Researcher: The target is an XRE family transcriptional regulator from Oceanospirillales, possibly just one domain of it.

Target sequence: MDSLSKRFGRRVKEVRCSLNITQEQLADMADIDRGHMGHIERGTKCPSLNKVEQIAKALNVQEHMLMRD

Starting antibody Fv, each chain numbered sequentially: VH: QVQLPESGPRLVKPSETLSLTCSVSGESVSNSDYQWTWIRQHPGKGLEWIGNILSSGITYYSPSLKTRLTISIDTSKNQFYLRLNSATAADTAVYYCARDRLMSDDPDNPHNGMDVWGQGTTVTVSS VL: DIVMTQSPLSLPVTPGEPASISCRSSQSVLSSNGRNFLDWYLQKPGQSPQLLIYLASNRFSGVPDRFSGSGSGTYFTLKISRVEAEDVGVYYCMQNLLLPYTFGQGTKVEIK

Co-folded model of the target and the binder:
Amino acid sequence: MDSLSKRFGRRVKEVRCSLNITQEQLADMADIDRGHMGHIERGTKCPSLNKVEQIAKALNVQEHMLMRD
Amino acid sequence: QVQLPESGPRLVKPSETLSLTCSVSGESVSNSDYQWTWIRQHPGKGLEWIGNILSSGITYYSPSLKTRLTISIDTSKNQFYLRLNSATAADTAVYYCARDRLMSDDPDNPHNGMDVWGQGTTVTVSS
Amino acid sequence: DIVMTQSPLSLPVTPGEPASISCRSSQSVLSSNGRNFLDWYLQKPGQSPQLLIYLASNRFSGVPDRFSGSGSGTYFTLKISRVEAEDVGVYYCMQNLLLPYTFGQGTKVEIK
């Protein structure tokens, strides 16, 4: 069972790749440091609730869909 | 080998719901490298994208079908589904499911595209 | 929607000769990461479509090297250096940069 941080990072990557958005592009769209975005996707850092909201808005999905197992 | 057979009723009456199943074998629908796709082909015509689904249940639909369309996924059965409400004769087509490779982050090893297709199932909408 | 336009729509060929199919998009399919989100598919008679070329120029696994793809932005070409009888069917270009994904009308390649 993956941690919530790893699950979130995996779902973020899946959605952006389905939209053909690079990790760099998503970082820019969500106004998140590019290095920090990499840590979020790998699940090595836990994003704040504000960062979760920024990413979900950039991807045009609801936050809870990015946390599903 | 990965296989994606489509199944469902071959004849649908107008106004009823067109329902199809794609049964995936040789690959998990939960694999994060892929999304799952429905495509159709009208008689004597070209290919039309219907929609995609991720294992999470996130969907993207063709705008022309969106109001009547539901795509869903059941990871425990390793299947994904197409429902098209209020069928008309214009929905008569061969329906395909496909495995679609998500964009690679690796610039030196890029991949993309629908690399495995089902055999197709013909659905006729007629009274 | 991005409109994909193929030419020609019908292409009679003699085995052993080259063939060329073009595909134009109504707007660029070149992403900011430098990739052209343009695939080529072949649908042989009575079969499902199969992937030939992805990202404009990459041959899919098992596709013979007589097939090549080129182009960028809004204009793309699929070439068959020496057509074989098994190459007959309908060829489709498809863009998958932006939703909805859209296909060209198809090019029917047949032996004359």

Modeller: All structures and binding changes here are computer predictions, not laboratory measurements.

Researcher: What does H:Leu54Tyr do, in CDR-H2?

Modeller: It is strongly disfavored by the calculation, so the starting design remains the reference. H:Leu54 rests against Glu14, Val15 and Ser18 on a target helix (residues without a prefix are the target's). With tyrosine, the model finds no reliable way to place the antibody. The longer, rigid ring may not fit where leucine does.

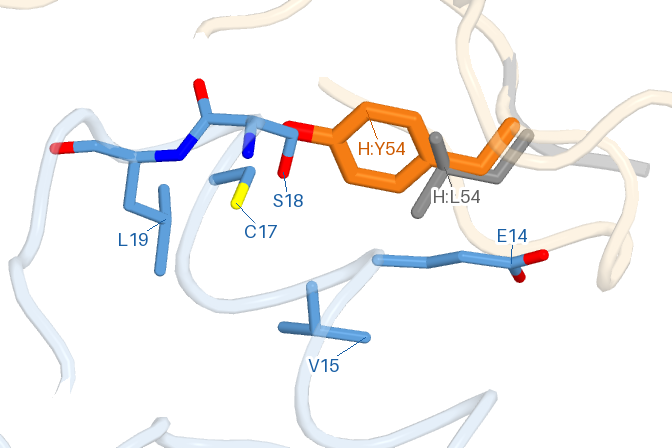
H:Leu54Tyr overlaid on the reference pose near Glu14, Val15, Cys17, Ser18 and Leu19, with the old side chain gray, the new one orange and the target's residues blue. Only one of the repeated predictions is pictured each time, with dashes for its possible hydrogen bonds; the description keeps to bonds found in a majority of the models.

Researcher: What about L:Asn33Asp, in CDR-L1?

Modeller: This mutant is more likely to bind, by the model, and becomes the reference. The swap adds a negative charge with little change of shape, and both side chains lie against Thr22 in a target loop. Elsewhere, H:Ser32 loses contact with Glu14, and H:Asp105 is no longer close to the like-charged Glu41. Less repulsion might help, but the local contact doesn't explain the gain.

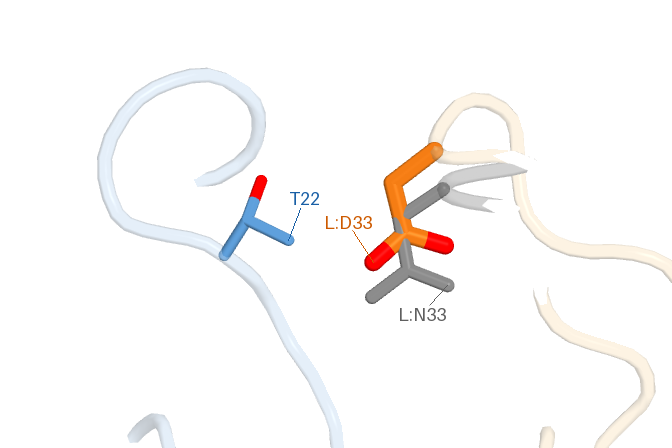
L:Asn33Asp beside Thr22.

Researcher: And L:Ser31Thr, in the same loop?

Modeller: The calculation disfavors it. In the reference, L:Ser31 forms a hydrogen bond with Gln25, whereas threonine only grazes that residue. Threonine still has a hydroxyl, but its extra methyl may hold the group at a poorer angle.

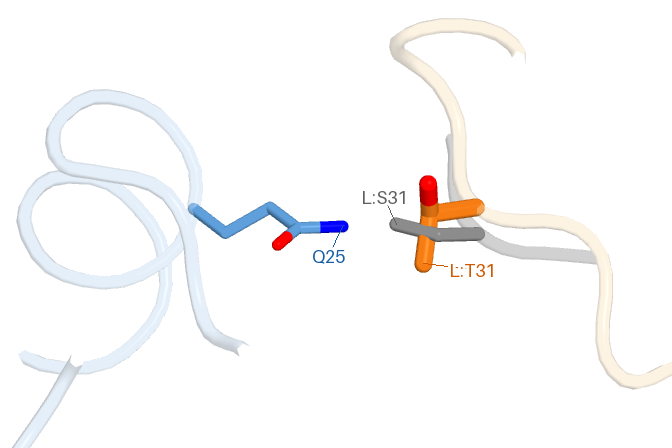
L:Ser31Thr beside Gln25.

Researcher: How does L:Leu99Gln fare, in CDR-L3?

Modeller: It is favored by the calculation and joins L:Asp33 in the new reference. Leucine leans on Leu19, while the polar glutamine only brushes Ser18 and Leu19. Meanwhile H:Ser32 gains contact with Arg10 and Glu14, and H:Ser55 gains a hydrogen bond to Arg11. H:Gln35 stops packing against Ser18, and H:Ile58 and H:Tyr60 leave Val15. I infer that the benefit comes from the heavy chain settling differently along the helix.

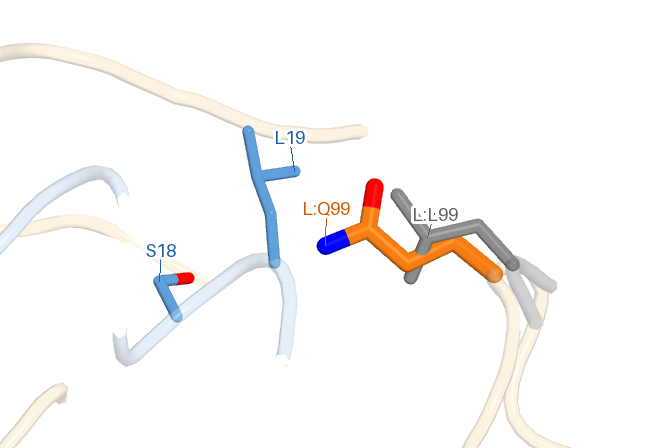
L:Leu99Gln near Ser18 and Leu19, with the earlier binder overlaid on the new pose.

Researcher: What happens with H:Leu102Tyr, in CDR-H3?

Modeller: By the model, it is far less likely to bind. Tyrosine touches the same helix residues as leucine: Glu14, Cys17 and Ser18. However, neighboring H:Met103 loses Ile21 and Thr22, and H:Ser32 loses Arg10. The bulkier ring seems to keep its own contacts at the expense of those around it.

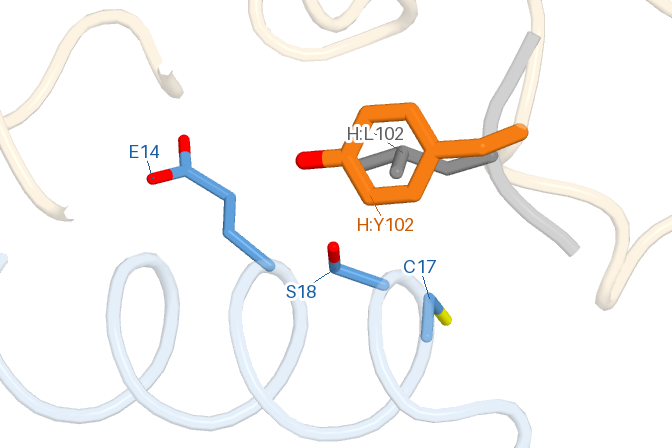
H:Leu102Tyr with Glu14, Cys17 and Ser18.

Researcher: What does the model make of L:Leu97Gln, in CDR-L3?

Modeller: It rates the mutant less likely to bind. The backbone of L:Leu97 forms a hydrogen bond with Asn20, but glutamine leaves only glancing contact with Leu19 and Asn20. A new bond from L:Tyr101 to the Ser18 backbone evidently doesn't compensate. Leucine may help hold the loop in position, which is how a side-chain swap could break a backbone bond.

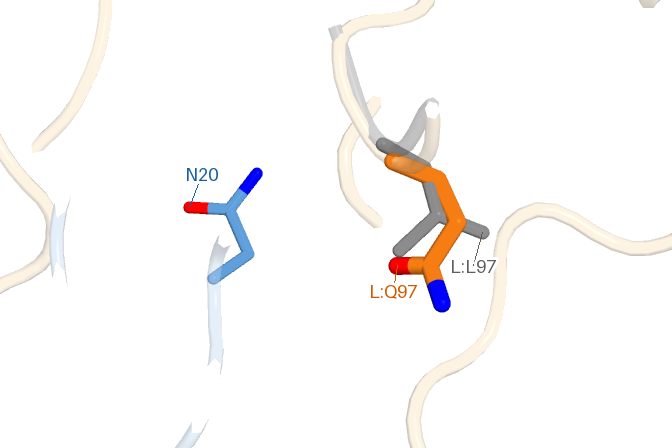
L:Leu97Gln beside Asn20.

Researcher: And H:Met103Leu, in CDR-H3?

Modeller: The calculation disfavors it heavily. Methionine stretches from Cys17 on the helix to Asn20, Ile21 and Thr22 in the following loop. Leucine reaches only Cys17 and Asn20, and the backbone bond from L:Leu97 to Asn20 goes too. Both side chains are hydrophobic, so methionine's longer, unbranched shape is probably what suits this spot.

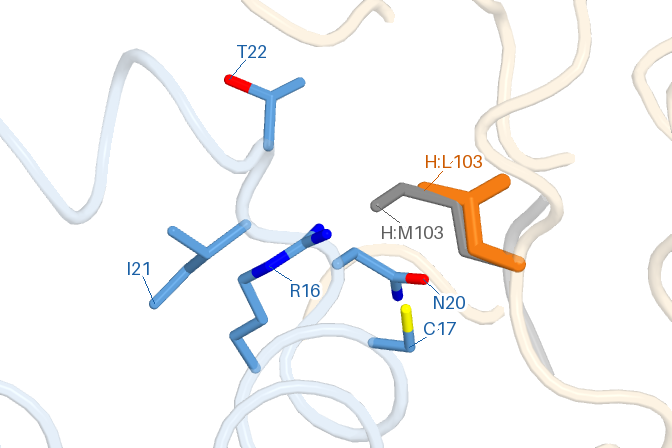
H:Met103Leu with Arg16, Cys17, Asn20, Ile21 and Thr22.

Researcher: What comes of L:Gln99Ser?

Modeller: Binding is less likely, by the model, so glutamine stays. Its light touch on Ser18 and Leu19 gives way to no lasting target contact, and Ser18 trades its hydrogen bond with H:Gln35 for one with H:Tyr60. Since glutamine outdoes both leucine and serine, this position may need length as well as polarity.

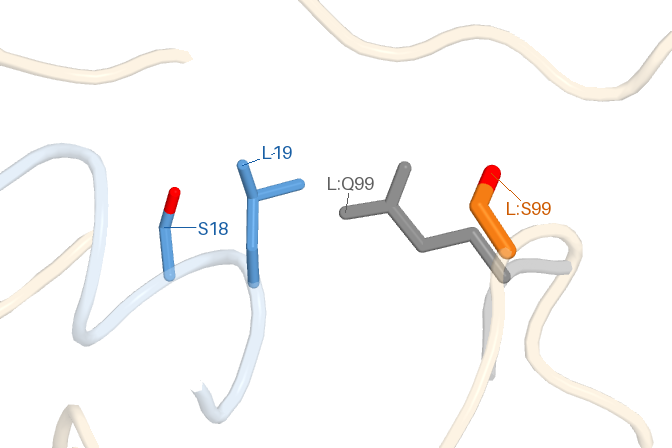
L:Gln99Ser near Ser18 and Leu19.

Researcher: How about H:Leu102Phe?

Modeller: That swap is strongly disfavored by the calculation. Phenylalanine keeps leucine's contacts with Cys17 and Ser18 but loses Glu14, and H:Gln35 loses its hydrogen bond to Ser18. Both aromatic residues fare badly here, which suggests that the trouble is the ring itself, with or without a hydroxyl.

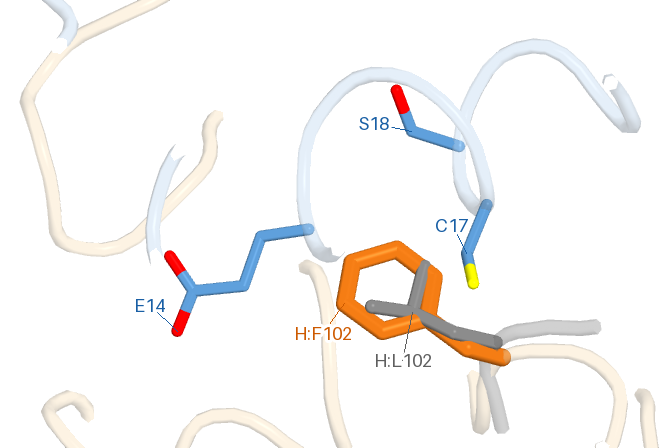
H:Leu102Phe with Glu14, Cys17 and Ser18.

Researcher: What is the prediction for L:Phe37Ile, in CDR-L1?

Modeller: The mutant is much less likely to bind. Either side chain sits against Asn20, but the heavy chain's contacts shift. H:Gln35 packs against Ser18 again, and H:Ile58 and H:Tyr60 return to Val15. H:Ser32 loses Arg10, and the hydrogen bonds from H:Ser55 to Arg11 and from the H:Ser56 backbone to Arg68 disappear. The flat ring may brace the target at an angle that isoleucine cannot maintain.

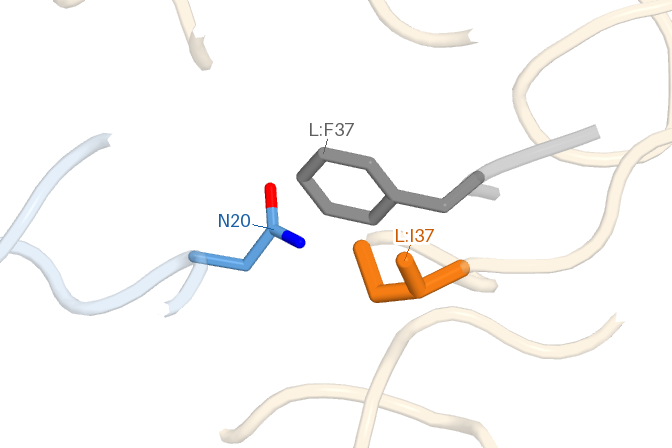
L:Phe37Ile beside Asn20.

Researcher: And H:Tyr60Val, in CDR-H2?

Modeller: The calculation comes out against it. Tyrosine lies on Leu19, while valine makes no consistent target contact. H:Leu54 picks up Glu14, but H:Met103 loses Thr22. Valine is presumably too short to cover the hydrophobic Leu19 side chain.

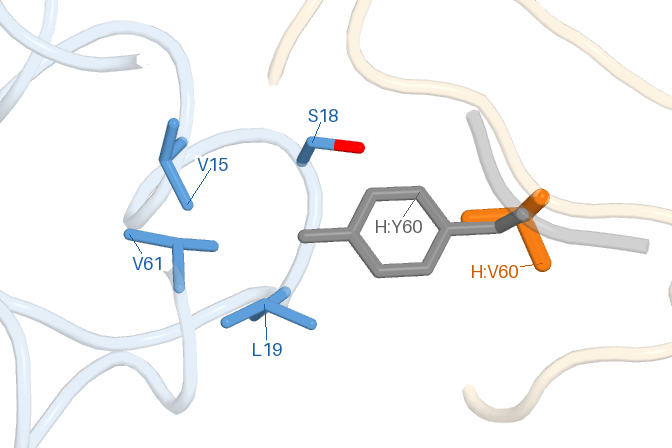
H:Tyr60Val with Val15, Ser18, Leu19 and Val61.

Researcher: What does L:Arg35Tyr do, in CDR-L1?

Modeller: It makes binding far less likely, by the model. Neither arginine nor tyrosine keeps a steady hold on the target. Yet H:Met103 loses Cys17, Asn20 and Ile21, while H:Leu54 gains Glu14. The effect looks indirect: arginine may help position CDR-H3, though the target contacts don't show how.

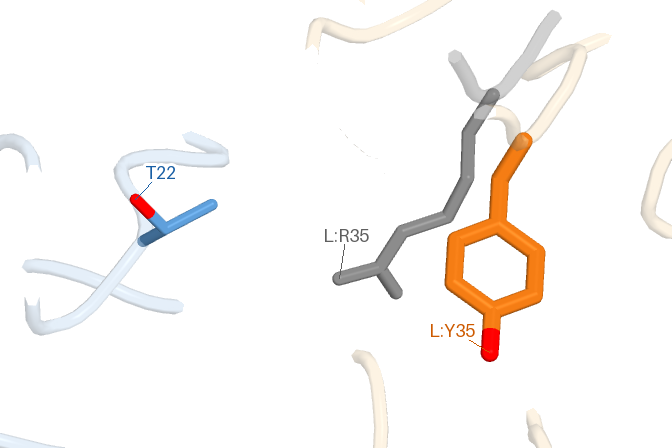
L:Arg35Tyr with Thr22.

Researcher: How does H:Ser56Met turn out, in CDR-H2?

Modeller: The calculation strongly favors it, and it becomes the reference, keeping L:Asp33 and L:Gln99. Serine touches Arg11 and bonds to Arg68 through its backbone. Methionine gives up that bond but spreads across Arg11, Glu14 and Val15. H:Leu54 gains Glu14, and H:Ser55 exchanges its bond to Arg11 for backbone and side-chain hydrogen bonds to Glu14. A flexible hydrophobic chain plausibly suits Val15 and the carbon stems of the two charged residues, seating the whole loop better.

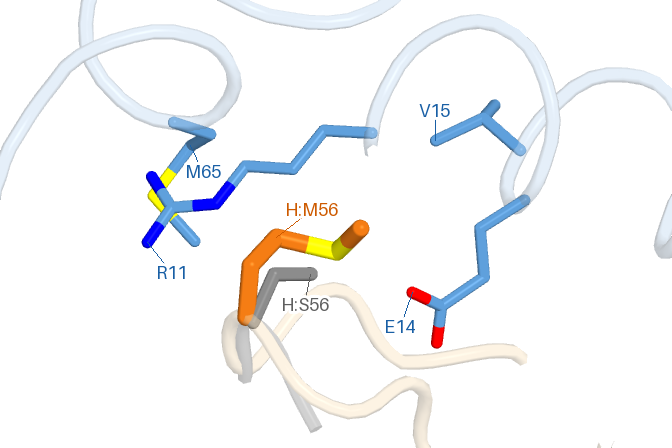
H:Ser56Met with Arg11, Glu14, Val15 and Met65.

Researcher: What about H:Met56Glu?

Modeller: This one is far less likely to bind, by the model, so methionine stays. In place of its packing across Arg11, Glu14 and Val15, there is no trustworthy bound arrangement to inspect. Glutamate could in principle pair with Arg11, but it would probably put a negative charge against Val15 and near Glu14. Length alone seems insufficient here.

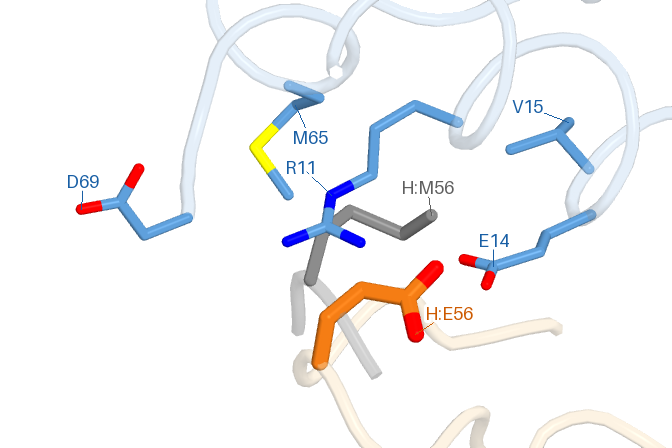
H:Met56Glu with Arg11, Glu14, Val15, Met65 and Asp69.

Researcher: And H:Ser55Thr, next door?

Modeller: It is about as likely to bind as the reference, by the model, and serine is kept. Threonine preserves both the backbone and side-chain hydrogen bonds to Glu14 and adds some packing against it. The shared hydroxyl appears to matter more than the extra methyl.

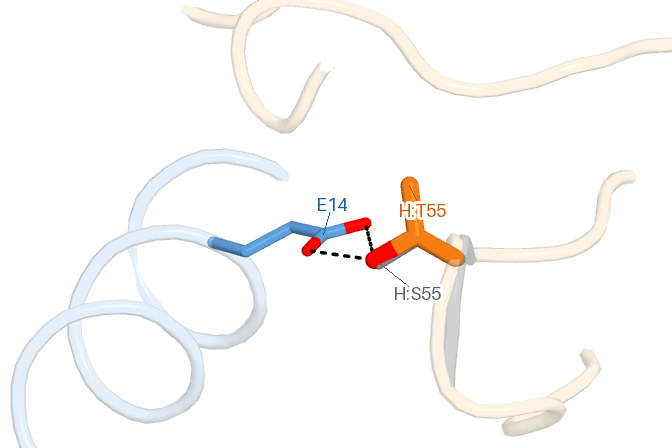
H:Ser55Thr beside Glu14.

Researcher: Which design is best overall?

Modeller: The one carrying H:Ser56Met + L:Asn33Asp + L:Leu99Gln. By the model, it is far more likely to bind than the starting design, and its interface is predicted with confidence.

Final sequences: VH: QVQLPESGPRLVKPSETLSLTCSVSGESVSNSDYQWTWIRQHPGKGLEWIGNILSMGITYYSPSLKTRLTISIDTSKNQFYLRLNSATAADTAVYYCARDRLMSDDPDNPHNGMDVWGQGTTVTVSS VL: DIVMTQSPLSLPVTPGEPASISCRSSQSVLSSDGRNFLDWYLQKPGQSPQLLIYLASNRFSGVPDRFSGSGSGTYFTLKISRVEAEDVGVYYCMQNLLQPYTFGQGTKVEIK

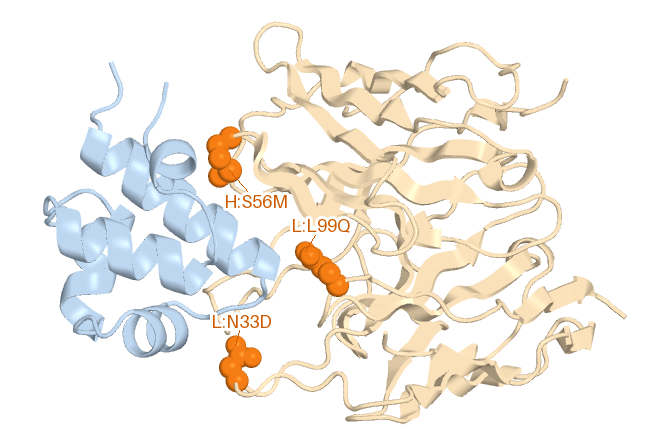
The whole final complex, with the target pale blue, the binder pale orange and the side chains that differ from the start as orange spheres.

Researcher: What does this target want from a binder?

Modeller: The predictions favor close-fitting, nonaromatic hydrophobic side chains along the helix from Arg11 to Ser18: H:Leu54, H:Met56 and H:Leu102, with H:Met103 spanning Cys17 and Asn20. A small hydroxyl residue at H:55, serine or threonine, suits Glu14. H:Asp105 also forms salt bridges with Lys13 and Arg16, though no swap tests it.

Around Leu19 and Asn20, the model prefers the rings of H:Tyr60 and L:Phe37, with leucine at L:97 and glutamine at L:99. Toward Thr22 and Gln25, it favors L:Asp33 and L:Ser31, and it prefers L:Arg35 even without direct contact.

The predictions argue against aromatic rings at H:54 and H:102, a negative charge at H:56, and shorter side chains at H:60, H:103, L:37 and L:99. They also discourage any swap that keeps its own contacts while unseating those of other residues.